The target was an immunity protein from a contact-dependent growth inhibition system of Achromobacter, or possibly one domain of it. Its site was a mostly helical surface with adjoining loops, mixing aromatic, polar and charged side chains.

The target sequence: MKDKKFDALGQLLGCYFHQDWPEEFATEELALSAILKAEPKDYLLRAAMEIDAILAAEMNDDELKVFMVEVLGCYFDPTYSGERPAHWLTRVQVLLMSNSAQI

The starting binder, an 88-residue minibinder: QLSFEELRNGYRLLRKEVHERVAERIMFQILRKEMGLTFDEVQEYLDELEEYAEEEGEGTIEEFLSYLSDETRREIKEEYERARRARQ

Backbone model:
């Protein structure tokens, strides 16, 4: 419980995009789909709110790459396909929000 | 229903078969689905499992999964099977 500010996002991204994630999921899209299918809506919403705080810090690409690994435990690197880390996190946030609907 | 000892044993068995973060993920899902815990409560429970965990586990994964409700067992087995196949 050391750093609770990003606990939900770290749990979701770190537990799916772990060091060996490509052995479990053929693509990042499949890993994200597994998160959306298996994880409860309140976890998805909490993680989406944490992304707001990350983006508000306005870290540059190199800072975000380090943050993703060291704080979130996320070993997916979007820059290998030319995508900026902040853009990827924004796409993740949209997915989490879209799938956390409250009725 | 599931005791702390049974959960700790299951966690130990999973950690031998899949990546440690996958074992953590599966335990997170079990605690949520079977015990209805909030995110923060699950985090505290997992911290306790790790703190008091012994290195040895008993029995099989199939035996551990048999303690779960049918719906949870089915969902968790899918997660486990995918991760286990990845390690082959």
């Amino acid at each position: 419980m050391k750093d609770k500010k990003f606990d939900a996002l770290g749990q979701l991204l770190g537990c799916y995009f772990h060091q060996d994630w490509p052995e479990e999921f053929a693509t990042e899209e499949l890993a994200l789909s597994a998160i959306l299918k298996a994880e409860p809506k309140d976890y998805l919403l909490r993680a989406a709110m944490e992304i707001d705080a990350i983006l508000a810090a306005e870290m540059n690409d190199d800072e975000l790459k380090v943050f993703m690994v060291e704080v979130l435990g996320c070993y997916f690197d979007p820059t290998y396909s030319g995508e900026r880390p902040a853009h990827w996190l924004t796409r993740v946030q949209v997915l989490l929000m879209s799938n956390s609907a409250q009725i | 229903q599931l005791s702390f000892e049974e959960l700790r044993n299951g966690y130990r068995l999973l950690r031998k078969e899949v990546h440690e973060r996958v074992a953590e993920r599966i335990m997170f899902q079990i605690l949520r689905k079977e015990m209805g815990l909030t995110f923060d409560e699950v985090q505290e429970y997992l911290d306790e499992l790790e703190e008091y965990a012994e290195e040895e586990g008993e029995g099989t994964i199939e035996e551990f999964l048999s303690y779960l409700s049918d719906e949870t067992r089915r969902e968790i087995k899918e997660e486990y099977e995918r991760a286990r196949r990845a390690r082959q």

All structures and binding outcomes came from computed models of the complex, not from measurement. Each design was made from, and compared with, the best so far, called the incumbent.

## Design 1: positions 19, 39 and 44

Following p.His19Thr, p.Phe39Tyr and p.Glu44Val, the binder was predicted to bind less tightly than the incumbent. Binder His19, in a loop, had rested against target His18 and Asp20 and hydrogen-bonded to Gln19; threonine only grazed Asp20. In the binder's helix 3, Tyr39 gained hydrogen bonds to the target backbone at Asp7 and Ala8 but lost its packing against Gln11. Position 44 made no lasting contact either way. No single swap could be blamed.

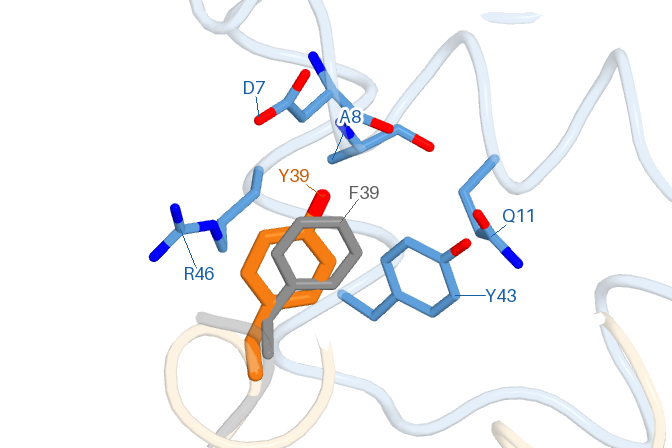
The p.Phe39Tyr swap beside target Asp7, Ala8, Gln11, Tyr43 and Arg46, with the old side chain gray, the new one orange and target residues blue. Dashes in these pictures mark polar contacts in a single prediction; the description keeps to bonds found in a majority of the models.

## Design 2: position 25

The predicted effect of p.Arg25Tyr on binding was strongly negative. From the binder's helix 2, Arg25 had lain against target Cys15 and Tyr16, hydrogen-bonded to the Cys15 backbone and formed a salt bridge with target Glu24. With tyrosine, no reliable complex emerged. Arginine's flexible stem and charged tip probably did jobs that a rigid, neutral ring could not combine.

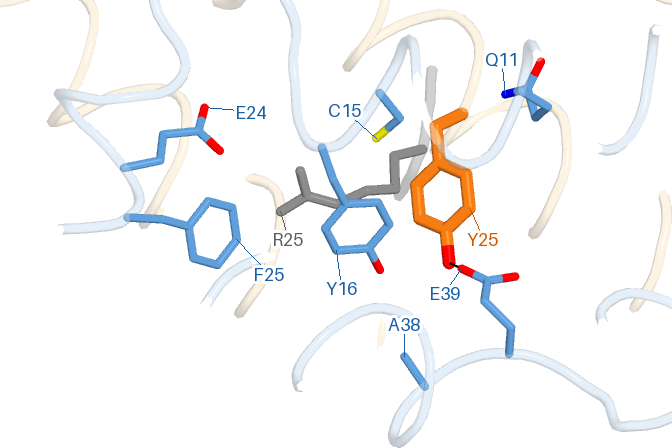
The p.Arg25Tyr swap with target Cys15, Tyr16, Glu24 and their neighbors.

## Design 3: position 19

Modelled binding after p.His19Glu was worse than the incumbent's. Glutamate still touched target His18 but gave up the hydrogen bond to Gln19 and the contact with Asp20. A negative charge was plausibly unwelcome near that aspartate.

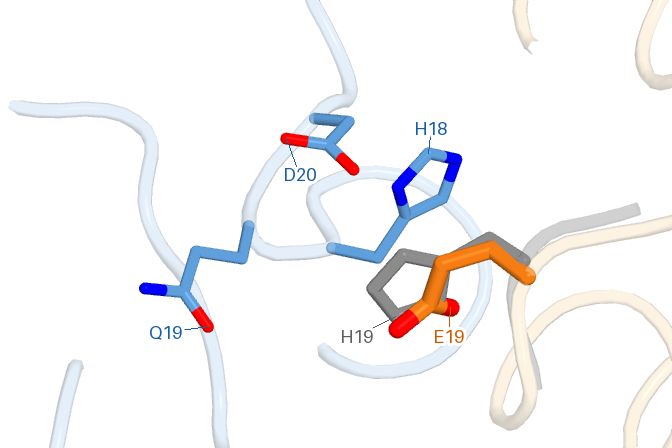
The p.His19Glu swap with target His18, Gln19 and Asp20.

## Design 4: position 79

The p.Glu79Gln swap appeared beneficial to predicted binding. Glu79, in the binder's helix 5, had sat close to the like charge of target Glu24. Neutral glutamine merely brushed that residue, Tyr16 and Ala38, so relief of repulsion was the likely gain. Elsewhere, binder Glu24 acquired a hydrogen bond to target Gln11. This design became the incumbent.

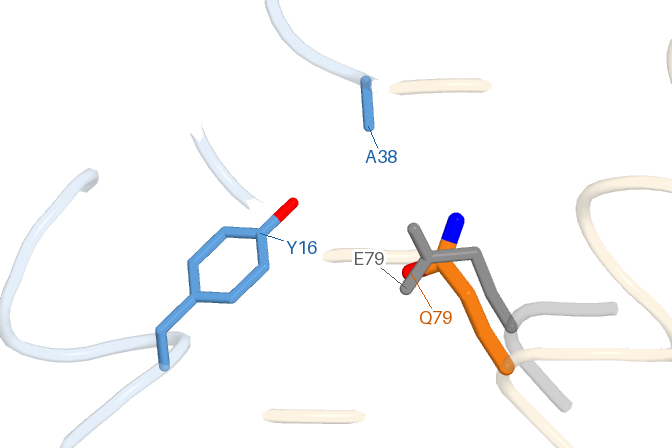
The p.Glu79Gln swap with target Tyr16 and Ala38.

## Design 5: position 28

With p.Phe28Met, the binder was expected to hold the target more tightly. Phe28, in helix 2, had leaned on target Gln11 and Tyr43. Methionine kept only Gln11, and binder Glu24 lost its new hydrogen bond. A flexible side chain may have fitted more easily, but the contacts did not explain the gain. The swap was carried forward.

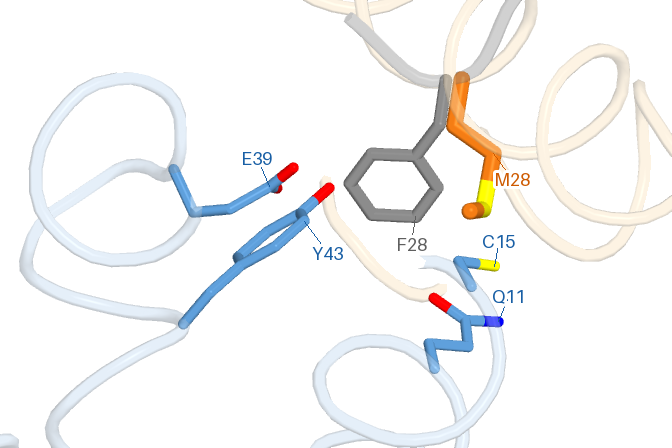
The p.Phe28Met swap with target Gln11, Cys15, Glu39 and Tyr43.

## Design 6: positions 32, 39 and 78

Together, p.Arg32Lys, p.Phe39Met and p.Glu78Ala had a strongly negative computed effect. Binder Lys32 kept arginine's contact with target Pro40, reached Tyr43 and paired with Glu39, while binder Met39 retained phenylalanine's partners. However, binder Ala78 could not preserve the salt bridge to target Lys37, and binder Asp40 lost its bridge to target Arg46. Those broken pairs may have outweighed the new one.

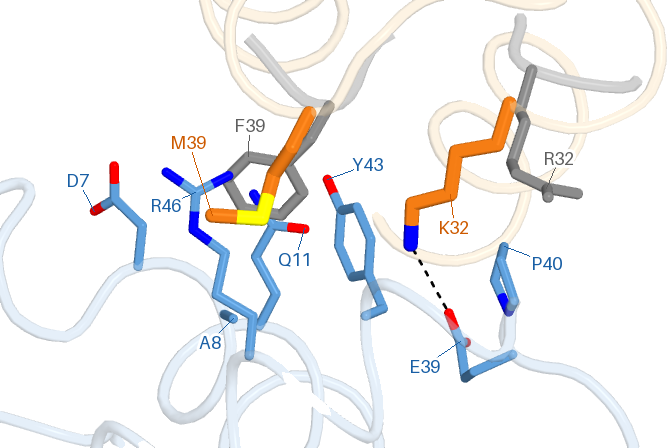
The p.Phe39Met and p.Arg32Lys swaps with target Asp7, Ala8, Glu39, Pro40, Tyr43 and Arg46.

## Design 7: position 21

Predicted binding after p.Arg21Phe fell far below the incumbent's. Binder Arg21, in helix 2, had lain across target Gly14, Cys15 and His18. The binder now docked differently, with phenylalanine against target Phe6, Ala57, Met59 and Phe67. The ring seemingly preferred that hydrophobic patch to the original site.

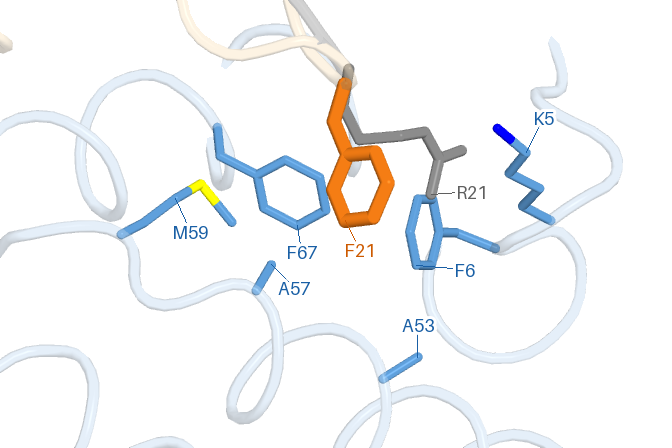
The p.Arg21Phe swap near target Phe6, Ala57, Met59 and Phe67, with the old binder laid onto the new pose.

## Design 8: positions 25, 29 and 82

The combination of p.Arg25Ile, p.Gln29Arg and p.Arg82Trp appeared highly detrimental in the model, which found no dependable placement for the binder. Both replaced arginines had formed salt bridges with target Glu24, and binder Gln29 had hydrogen-bonded to target Tyr16 and Glu39. Losing Arg25 was a plausible cause, given design 2, but was not isolated.

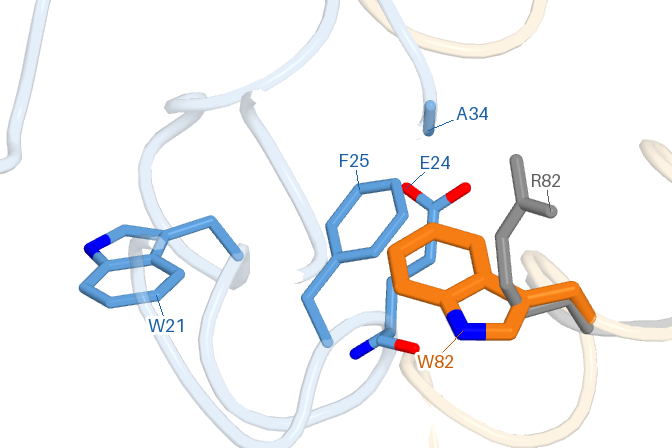
The p.Arg82Trp swap near target Trp21, Glu24, Phe25 and Ala34, with the variant laid onto the earlier design's pose.

## Design 9: position 82

Following p.Arg82Asn, the binder was predicted to bind about as tightly as the incumbent. Arg82, in helix 5, had packed against target Glu24 and Phe25 and paired with the glutamate's charge; the shorter asparagine hardly reached Glu24. That salt bridge thus seemed dispensable, perhaps because binder Arg25 served the same partner. The incumbent stayed.

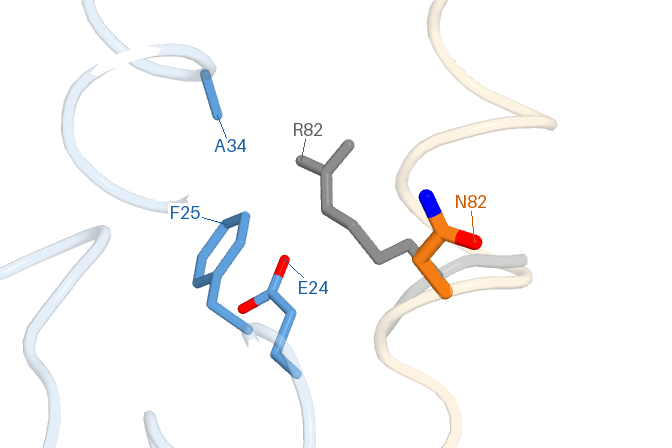
The p.Arg82Asn swap with target Glu24, Phe25 and Ala34.

## Design 10: positions 19, 29 and 67

The modelled effect of p.His19Ser, p.Gln29Glu and p.Tyr67Leu was strongly negative, and the binder shifted. Binder Ser19 lost the target's His18–Asp20 loop, and binder Glu29 lost the hydrogen bonds to target Tyr16 and Glu39, possibly repelled by the latter. Position 67, in helix 4, had no stable target contact before or after. Their separate shares remained unknown.

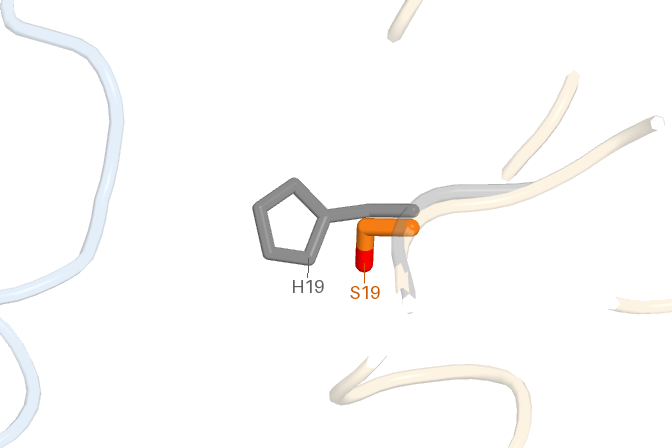
The p.His19Ser swap, with the old binder laid onto the new pose and no target residue close enough to draw.

## Design 11: positions 26, 42 and 43

Computed binding after p.Ile26Leu, p.Val42Ala and p.Gln43Met was better than the incumbent's. In the binder's helix 3, Met43 traded glutamine's hydrogen bond to target Gln11 for packing, and Ala42 lost a faint contact with target Tyr43. Position 26 stayed off the interface. Binder Met28 let go of Gln11, binder Glu24 regained its hydrogen bond there, and binder Lys33 bonded to the backbone of target Ala38. The helices may have settled better as a whole. All three swaps were kept.

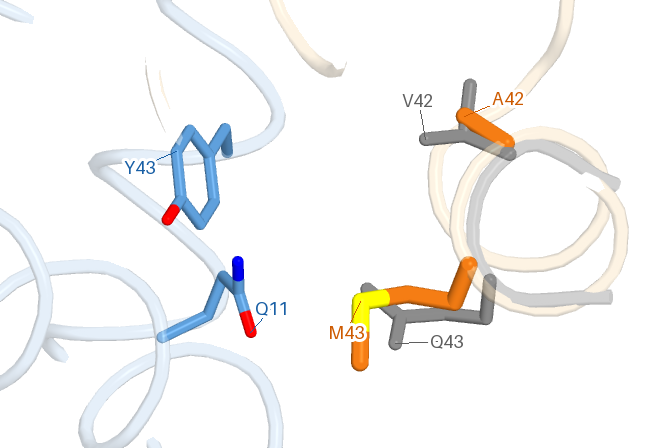
The p.Gln43Met and p.Val42Ala swaps with target Gln11 and Tyr43.

## Design 12: positions 21, 32 and 43

The swaps p.Arg21His, p.Arg32Lys and p.Met43Pro appeared very damaging to predicted binding. Binder His21 kept target His18 but lost Gly14 and Cys15. Binder Arg32 had by now paired with target Asp42, whereas lysine paired with Glu39. Binder Pro43 left target Gln11 and, lacking a backbone amide hydrogen, may have disturbed helix 3. Any of these could have contributed.

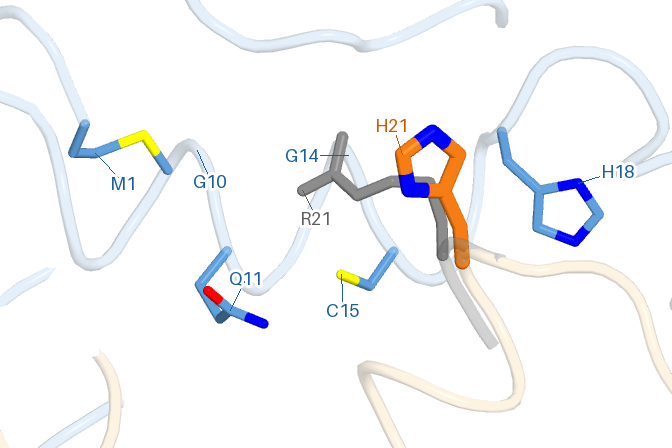
The p.Arg21His swap with target Gly14, Cys15, His18 and their neighbors.

## Design 13: position 46

With p.Leu46Phe, the binder was expected to match the incumbent. Leu46, in helix 3, had only skimmed target Gln11, and phenylalanine made no lasting contact. Extra bulk at this edge apparently added nothing, and the swap was dropped.

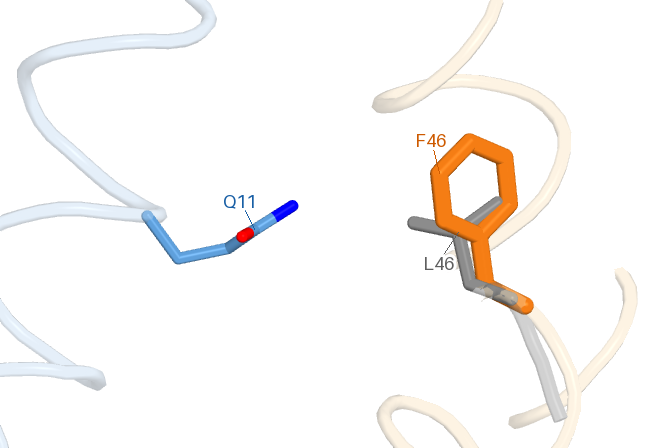
The p.Leu46Phe swap with target Gln11.

## Design 14: position 29

The predicted effect of p.Gln29Gly was roughly neutral. Glycine erased this helix 2 residue's hydrogen bonds to target Tyr16 and Glu39, along with its packing on Glu39. Such bonds may barely repay the cost of displacing water. The incumbent kept Gln29.

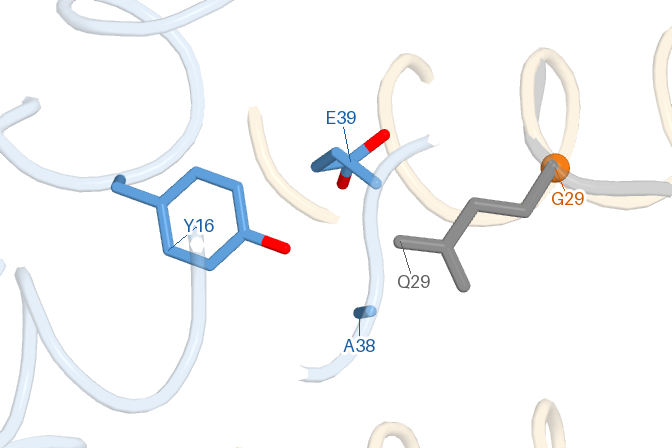
The p.Gln29Gly swap with target Tyr16, Ala38 and Glu39.

## Design 15: position 25

Modelled binding after p.Arg25Tyr, now on the newer incumbent, was far worse. Tyrosine nestled among target Gln11, Leu12, Cys15, Tyr16 and Tyr43 and hydrogen-bonded to Glu39. Yet the salt bridge to target Glu24 and the Cys15 backbone bond vanished, the binder shifted, and its Arg21 left target Cys15 and His18. Broad packing apparently could not replace arginine's anchoring.

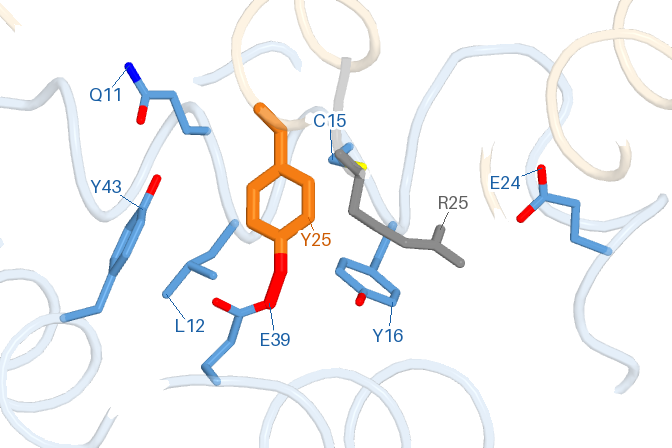
The p.Arg25Tyr swap with target Gln11, Leu12, Cys15, Tyr16, Glu24, Glu39 and Tyr43.

## Design 16: position 24

The p.Glu24Gln swap appeared inconsequential for predicted binding. The binder's glutamate, in helix 2, had hydrogen-bonded to target Gln11; glutamine only brushed Gln11 and Cys15. That bond had come and gone in earlier designs and probably contributed little. The incumbent remained.

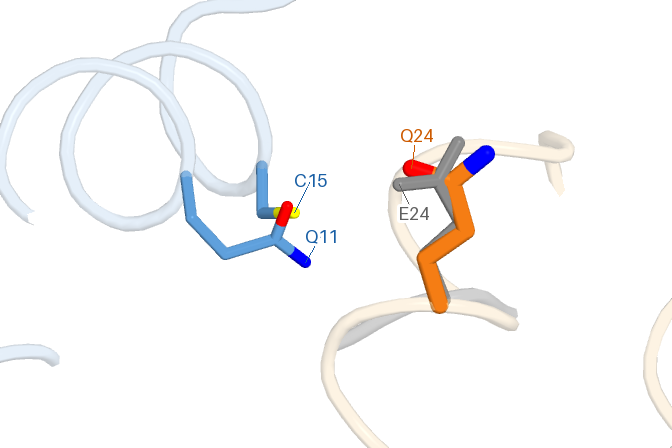
The p.Glu24Gln swap with target Gln11 and Cys15.

## Design 17: positions 25, 39 and 83

Following p.Arg25Leu, p.Phe39Leu and p.Ala83Tyr, the binder was predicted to bind far less tightly, with no trustworthy docking arrangement. The swaps removed Arg25's polar anchor, shrank the side chain lying between target Asp7 and Arg46, and enlarged one that had touched target Glu24. The result fitted the other Arg25 replacements, though it did not isolate that change.

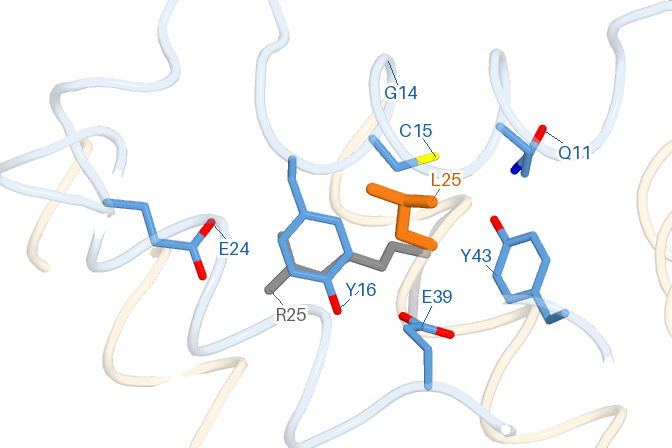
The p.Arg25Leu swap near target Cys15, Tyr16 and Glu24, with the variant laid onto the earlier design's pose.

## What the target wanted

The best was design 11, carrying p.Ile26Leu, p.Phe28Met, p.Val42Ala, p.Gln43Met and p.Glu79Gln. It had a confidently modelled interface and was predicted to bind far better than the start.

Its sequence: QLSFEELRNGYRLLRKEVHERVAERLMMQILRKEMGLTFDEAMEYLDELEEYAEEEGEGTIEEFLSYLSDETRREIKEQYERARRARQ

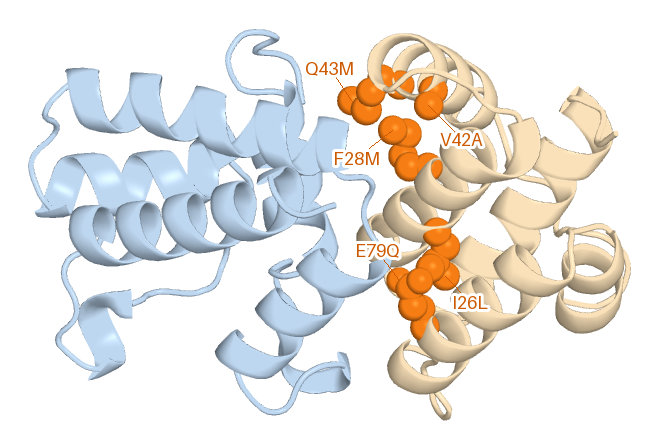
The final complex, with the target pale blue, the binder pale orange and side chains differing from the start as orange spheres.

The predictions favored arginine at binder position 25, reaching past target Cys15 and Tyr16 to Glu24, along with Arg21 over target Gly14, Cys15 and His18. They preferred histidine at binder position 19, neutral glutamine at 79 and methionine at 28. Binder Met43 against target Gln11 was supported only as part of a group. Binder Phe39 and the salt bridges from binder Arg32, Asp40 and Glu78 persisted in the best design, but were never tested alone. Binder positions 24, 29, 46 and 82 each tolerated a swap, so a visible contact was not necessarily an important one.

The predictions argued against uncharged replacements for binder Arg25, phenylalanine at binder position 21, and acidic side chains facing target Asp20 or Glu24.